Designing a minibinder against Galdieria Pcc1

The starting design is an 89-residue minibinder that lays a sheet of strands across the helices of its target, the transcription factor Pcc1 from Galdieria. The target sequence may represent just one domain of that protein.

Target sequence: MESESSTWPCYEEHWVPFASPDLALVALKSIQADPELRPNQVKRILSVQDNSLHVQLYAKDERALRMALQSLQQMIYVVQTAITWFSTDYWKTAA

Starting binder: SSSRRWRVFIIPLAAKAESPRKVPAGEYDVPLKWRVNGELREARSTATLRADGSVTLDDRPVPDDVKLVAAEARDSKGEPVVFVFMPVQ

The structures and binding effects described here are all computed predictions, and none comes from a laboratory experiment.

On the binder's first strand, Arg7 forms a salt bridge with target Asp34, while Phe9 and Ile11 cover a greasy patch around target Val78. The following loop makes backbone hydrogen bonds to target Lys29. Binder Lys33, Ala70, Glu72 and Val82 surround target Phe86, and binder Arg35 and Leu68 rest on target Trp85. Each round makes substitutions in the binder and is compared with the incumbent, the best design so far.

Q: What do E72F and V82K do?

A: The variant is predicted to bind worse than the start. Phe72 keeps target Trp91 but trades Phe86 for Tyr90, and binder Lys33 also leaves Phe86. Lys82 still touches that ring, though a charged side chain is probably a poorer neighbor for it than valine.

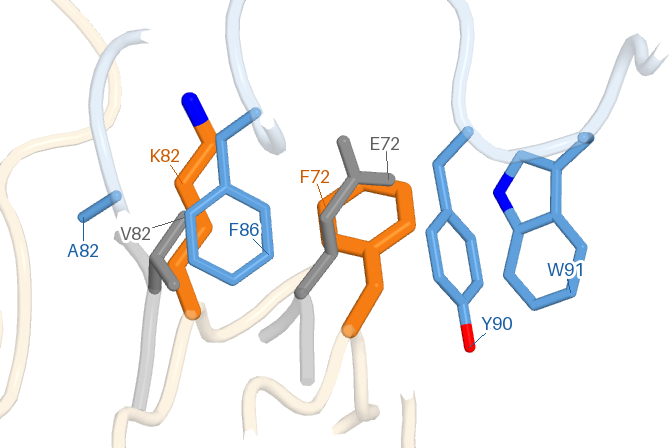
E72F and V82K near target Phe86, Tyr90 and Trp91, with old side chains in gray, new ones in orange and target residues in blue. Each close-up shows one of several predicted models, with close polar atoms joined by dashes; only those that persist from model to model count as bonds in the text.

Q: How about I11L, K33F and R35V?

A: This set underperforms in silico. Ile11 spans target Val78, Val79 and Ala82, whereas leucine reaches only Val79, suggesting that shape matters as well as greasiness. Phe33 and Val35 keep their respective target partners, Phe86 and Trp85, but binder Glu72 loses Phe86.

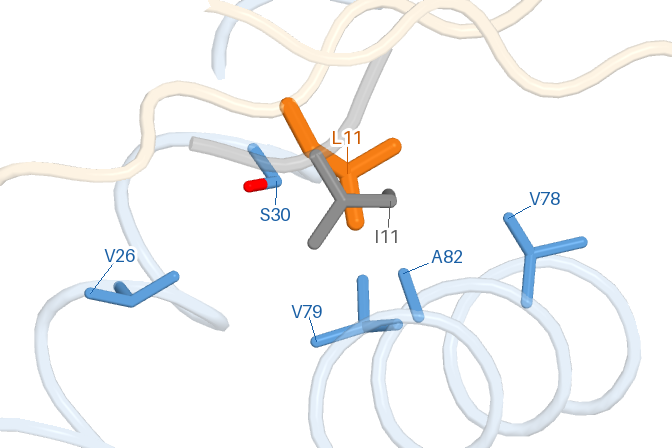
I11L beside target Val78, Val79 and Ala82.

Q: What happens with F9M, I11N and R35K?

A: The result is inferior by the score. Met9 holds target Met75 and Val78 but drops Gln74, and Asn11 leaves the hydrophobic patch for target Tyr90. Lys35 stays on target Trp85. The whole binder shifts, losing its links to target Asp34 and Lys29, perhaps because polar asparagine cannot anchor the strand.

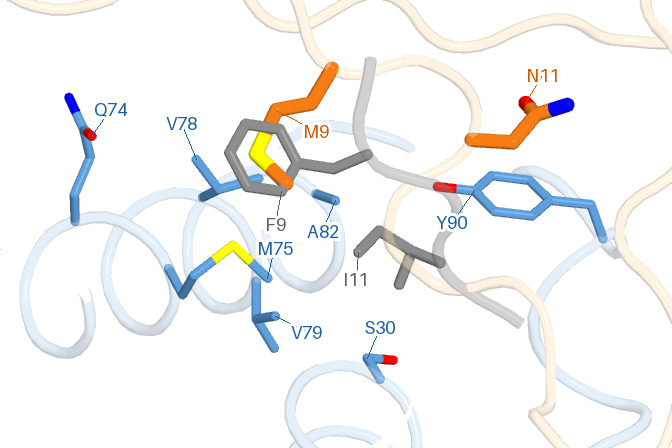
F9M and I11N with target Met75, Val78, Val79 and Tyr90.

Q: And F9V with I11T?

A: Predicted binding is far weaker, and the model cannot place the binder reliably. With no contacts to read, a reasonable guess is that smaller valine and more polar threonine leave the patch around target Val78 poorly covered.

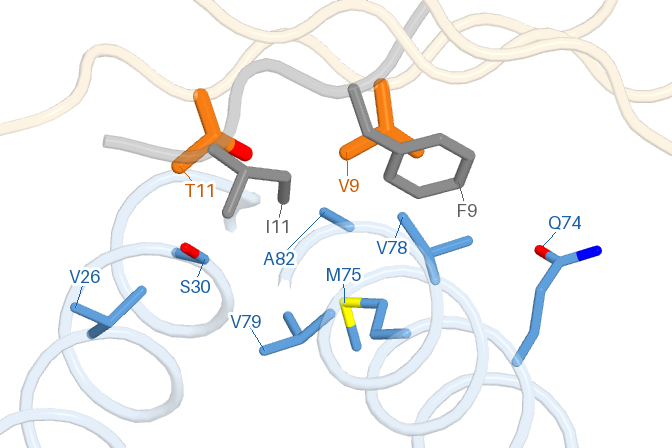
F9V and I11T laid onto the earlier design's pose, near target Met75, Val78 and Val79.

Q: What comes of P12I and R35K?

A: The variant is about level by the score, and the incumbent stays. Proline rests on target Ser30; isoleucine also reaches Lys29 and Ala33 and, unlike proline, has a backbone NH to offer, which may explain its hydrogen bond to Ser30. Lys35 retains target Trp85. The binder loop's hydrogen bonds to Lys29 disappear, so gains and losses may cancel.

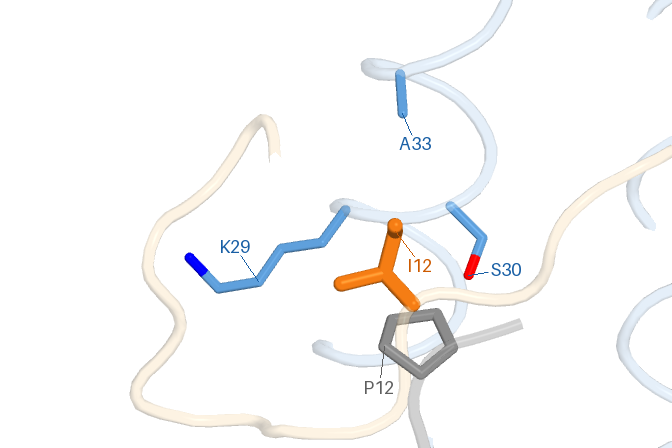
P12I beside target Lys29, Ser30 and Ala33.

Q: How do P12M and A70E fare?

A: They underperform badly in silico, leaving no dependable complex. Ala70 sits against target Phe86, where a larger, charged glutamate may be hard to bury. Replacing Pro12, which rests on target Ser30, could contribute too.

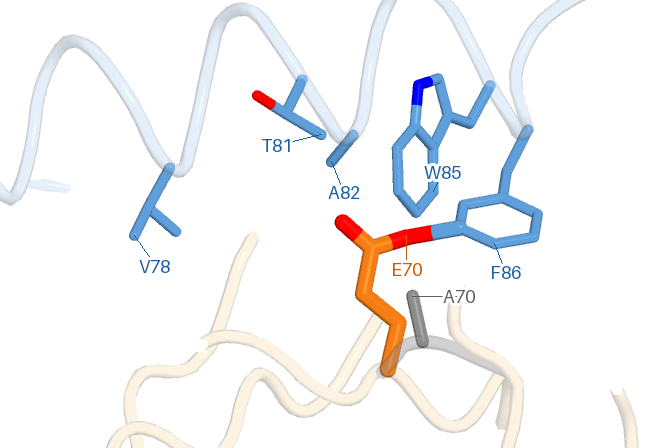
A70E near target Thr81, Ala82, Trp85 and Phe86.

Q: What about I11V, L68T and E72Q?

A: This variant is predicted to bind better and becomes the incumbent, carrying all three forward. Val11 gives up target Val78 but keeps Val79 and Ala82. Thr68 lets go of target Thr81, still lies against Tyr77 and Trp85, and adds a hydrogen bond to Tyr77 that leucine's side chain cannot make. Neutral Gln72 keeps target Phe86 and exchanges Trp91 for Tyr90, while binder Leu40 comes onto Trp85. No single substitution can be given the credit.

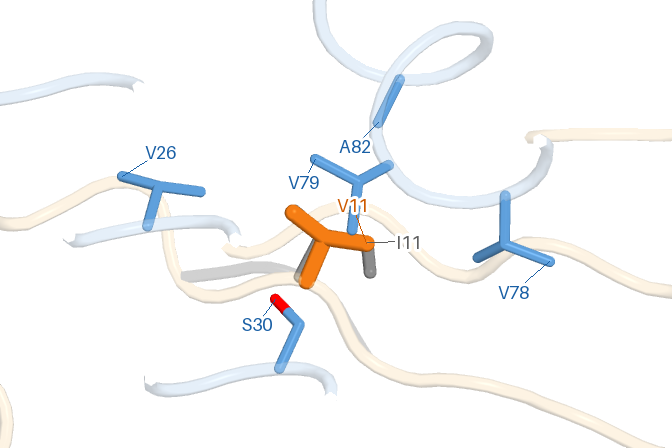
I11V beside target Val78, Val79 and Ala82.

Q: How does the new incumbent take K33R, R35K and T68N?

A: It becomes far inferior by the score. Arg33 keeps target Phe86 and adds a hydrogen bond to the backbone of Trp85, whose contact with position 35 survives. Asn68, however, only grazes target Tyr77 and Trp85 and lacks threonine's hydrogen bond. Being polar may not be enough here without threonine's compact, branched shape.

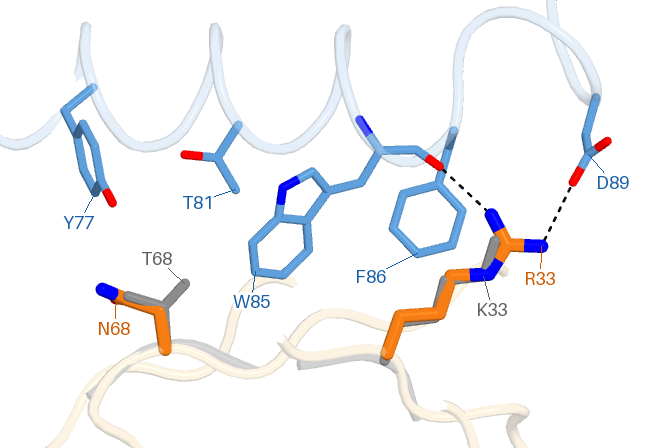
K33R and T68N with target Tyr77, Trp85 and Phe86.

Q: What is the effect of Q72N and V84L?

A: The binder is predicted to bind much more weakly, and its placement becomes uncertain. Asparagine shortens a side chain that reaches target Phe86 and Tyr90, and leucine enlarges one that sits on target Val78. Either could upset the fit.

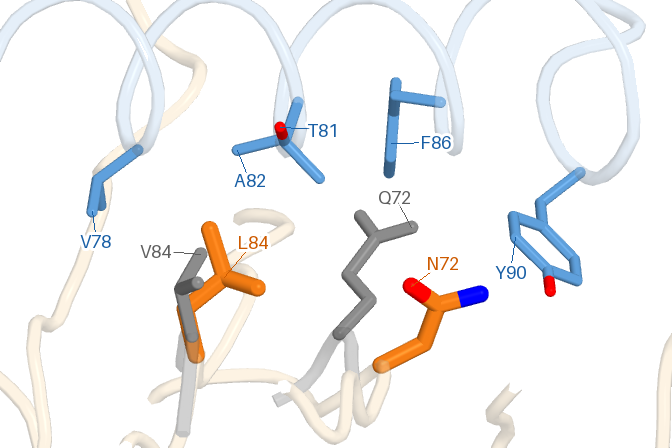
V84L and Q72N near target Val78, Phe86 and Tyr90.

Q: And R35Q with A71P?

A: The pair falls far below the incumbent in silico, with no trustworthy binding arrangement. Arg35 lies on target Trp85, while Ala71 only brushes target Phe86. Proline fits poorly within strands, so it may distort the one carrying binder Ala70 and Gln72.

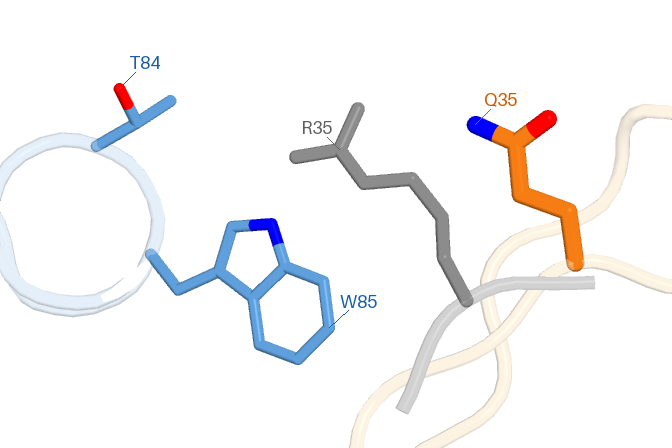
R35Q laid onto the earlier design's pose, beside target Thr84 and Trp85.

Q: What do F9E and T68L bring?

A: The design is predicted to bind worse. Glu9 keeps target Val78, loses Gln74 and puts a negative charge near target Asp34, which probably repels it. Leu68 regains target Thr81 but forfeits the hydrogen bond to Tyr77. A new salt bridge from binder Lys33 to target Asp89 does not make up the difference.

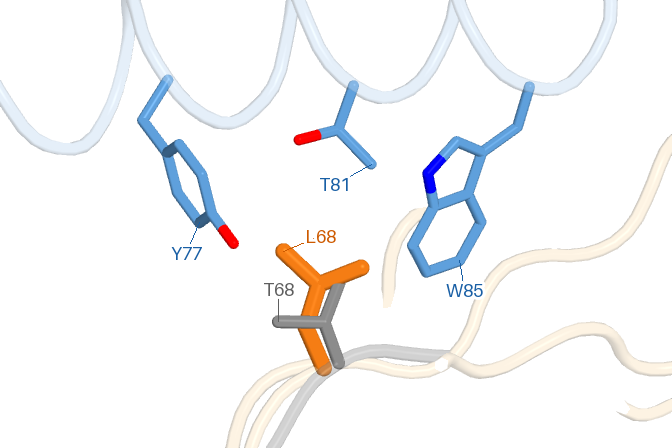
T68L with target Tyr77, Thr81 and Trp85.

Q: How about A15E and T68W?

A: The combination is inferior by the score. Glu15 preserves the backbone hydrogen bond to target Lys29. Trp68 spreads over target Tyr77, Val78, Thr81 and Trp85, but the hydrogen bond to Tyr77 goes, as does binder Met86's contact with that ring. Broader coverage may not repay those losses.

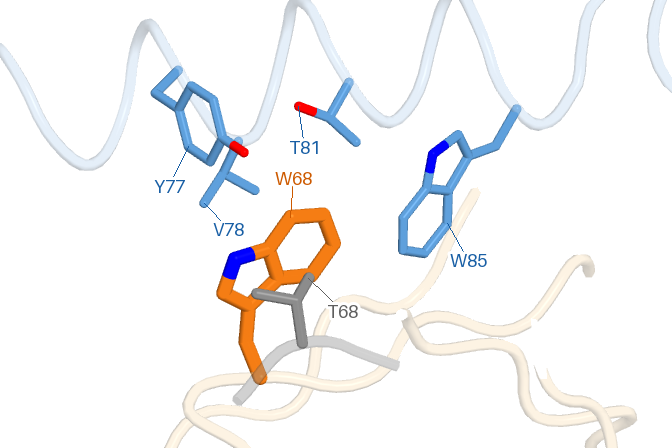
T68W with target Tyr77, Val78, Thr81 and Trp85.

Q: What happens with Q72S and V84S?

A: Modelled binding is far worse, with no convincing docked structure. Small, polar serines would plausibly leave target Phe86 and Val78 underpacked. Positions 72 and 84 again change together, so their effects cannot be separated.

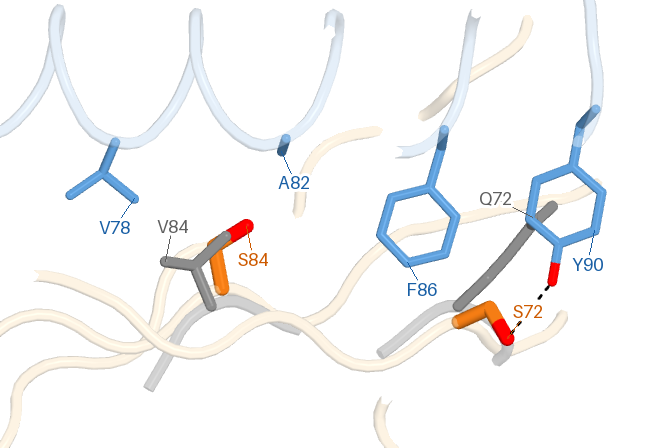
Q72S and V84S near target Val78, Phe86 and Tyr90.

Q: What follows from K33L and A71V?

A: The variant underperforms by a wide margin in silico. Leu33 meets target Trp91 instead of Phe86, and Val71, like alanine, hardly reaches Phe86. Farther off, binder Leu40 loses target Trp85 and Thr68 stops packing against target Tyr77, suggesting that the sheet sits differently.

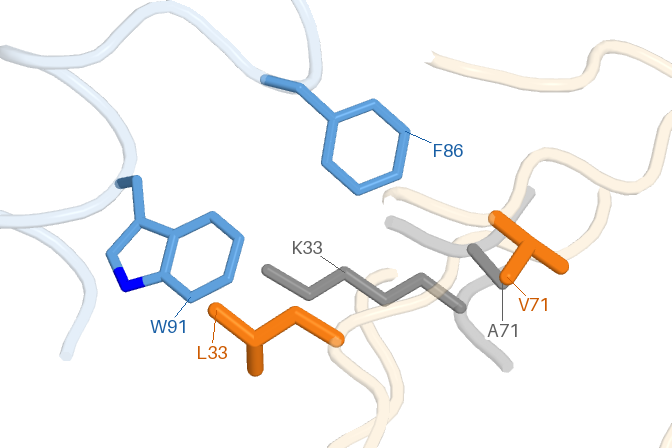
K33L and A71V near target Phe86 and Trp91, with the old binder laid onto the new pose.

Q: And K33R with A71P?

A: This design is predicted to bind much more weakly. Arg33 moves from target Phe86 to Tyr90, and Pro71 makes no lasting contact. Binder Arg35 and Leu40 both come off target Trp85, and Thr68 loses its hydrogen bond. A disturbed strand is again a plausible cause.

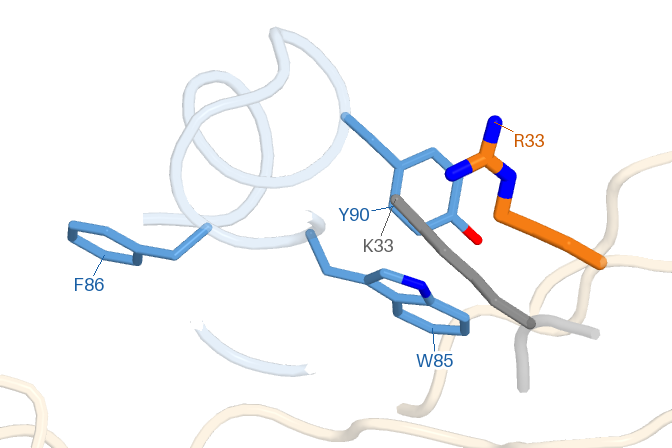
K33R near target Trp85, Phe86 and Tyr90.

Q: How do F9I and V82F fare?

A: They are far inferior by the score. Ile9 keeps target Val78 and swaps Gln74 for Met75. Binder Val82 nestles against target Ala82 and Phe86, but phenylalanine meets Trp91 instead, perhaps because it is too large for that space. The binder also loses Val11's contact with target Val79, Leu40's with Trp85 and the hydrogen bond to Tyr77.

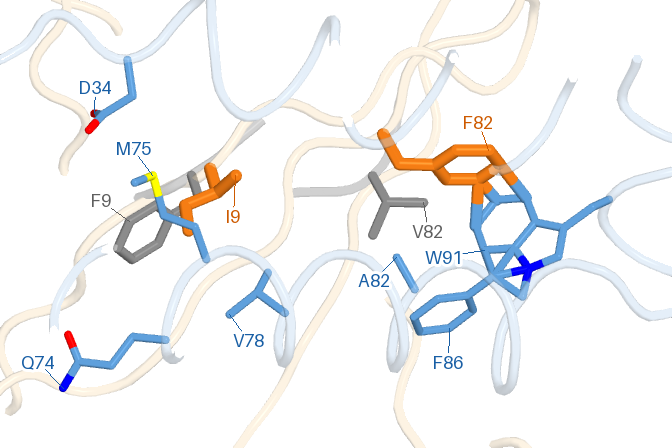
F9I and V82F with target Met75, Val78, Ala82, Phe86 and Trp91.

Q: What do R35A and Q72R do?

A: The variant outperforms the incumbent in silico, and both substitutions are carried forward. Ala35 still touches target Trp85, so that contact needs no long side chain. Arg72 gives up target Tyr90 but keeps Phe86 and forms a salt bridge with Asp89, suiting a spot where a ring and an acid lie close together. Binder Pro12 gains target Val26 and a backbone hydrogen bond to Tyr90, and Leu13 moves from target Trp91 to Tyr90. Either substitution, or both, may be responsible.

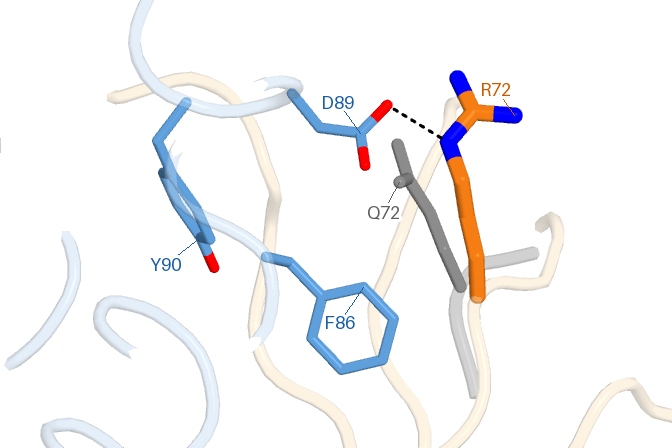
Q72R with target Phe86, Asp89 and Tyr90.

Q: What about L13A, A14F and R72Q?

A: The result is predicted to bind worse. Ala13 keeps target Tyr90 and adds Trp91 but lacks the backbone hydrogen bond to Thr93. Phe14 lies on target Thr93 and Ala94, where alanine had little contact. Gln72 regains Tyr90 at the cost of the salt bridge, and binder Pro12 loses its recent gains. The lost polar links may outweigh the new contacts.

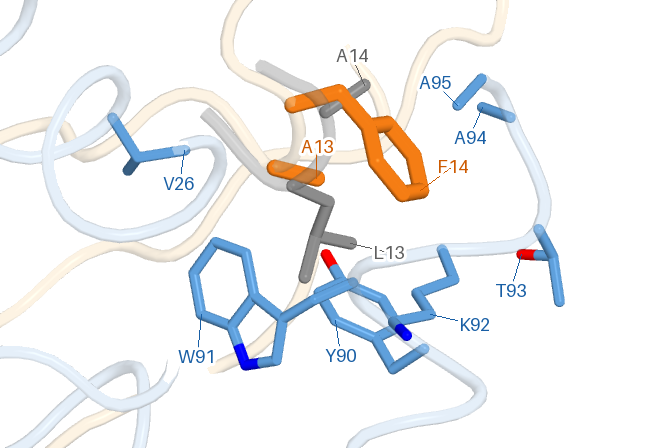
L13A and A14F near target Tyr90, Trp91, Thr93 and Ala94.

Q: What comes of L32I and R72Y?

A: Predicted binding is about the same, so the incumbent stays. Position 32 has no stable target contact with either residue. Tyr72 keeps target Phe86 without the salt bridge to Asp89, and binder Arg7 loses its own to target Asp34. Pro12's links to target Val26 and Tyr90 also go, while binder Lys33 packs against target Trp85. The contacts do not readily explain the tie, but neither salt bridge appears indispensable.

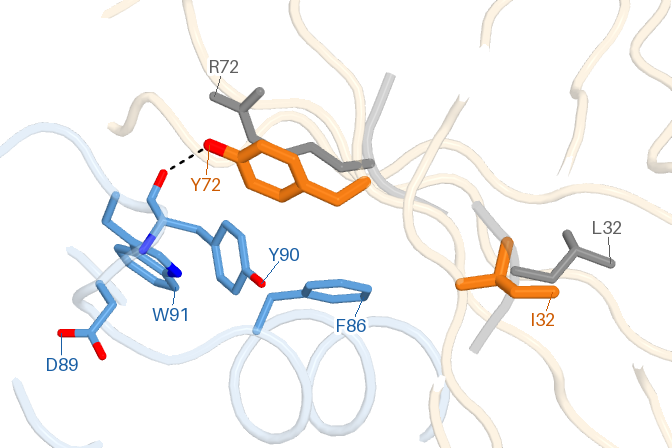
R72Y and L32I near target Phe86, Asp89, Tyr90 and Trp91.

The best design overall comes from the R35A and Q72R round. It differs from the start by I11V, R35A, L68T and E72R, is predicted to bind far better, and has a confidently modelled interface.

Final binder: SSSRRWRVFIVPLAAKAESPRKVPAGEYDVPLKWAVNGELREARSTATLRADGSVTLDDRPVPDDVKTVAARARDSKGEPVVFVFMPVQ

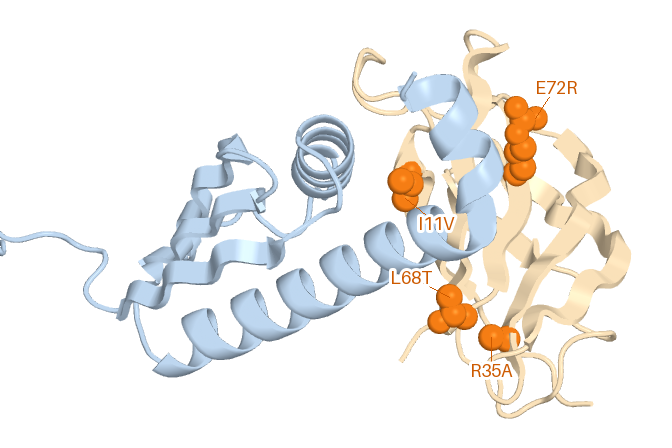
The whole final complex, with the target in pale blue, the binder in pale orange and side chains that differ from the start as orange spheres.

So what does Pcc1 want from a binder? Every round changes several residues, so the lessons for single positions are inferences. The predictions favor a close hydrophobic fit over target Val78, Val79 and Ala82, supplied by binder Phe9, Val11, Val82 and Val84. Around target Trp85 and Phe86, they favor small alanines at binder positions 35 and 70, supported by Leu40 and Lys33. Position 72 does well with a side chain large enough to lie against Phe86, either arginine, which also pairs with target Asp89, or tyrosine.

At the edges, the predictions favor threonine at binder position 68 for its hydrogen bond to target Tyr77. The best design also pairs Arg7 with target Asp34 and uses the backbone of binder Pro12, Leu13, Ala15 and Ala17 to hold target Tyr90, Thr93 and Lys29. The choices to avoid, each seen only alongside other substitutions, are replacing Phe9, putting polar residues at 11, charge at 70, bulk or charge at 82, proline or valine at 71, and shortening 72 while altering Val84.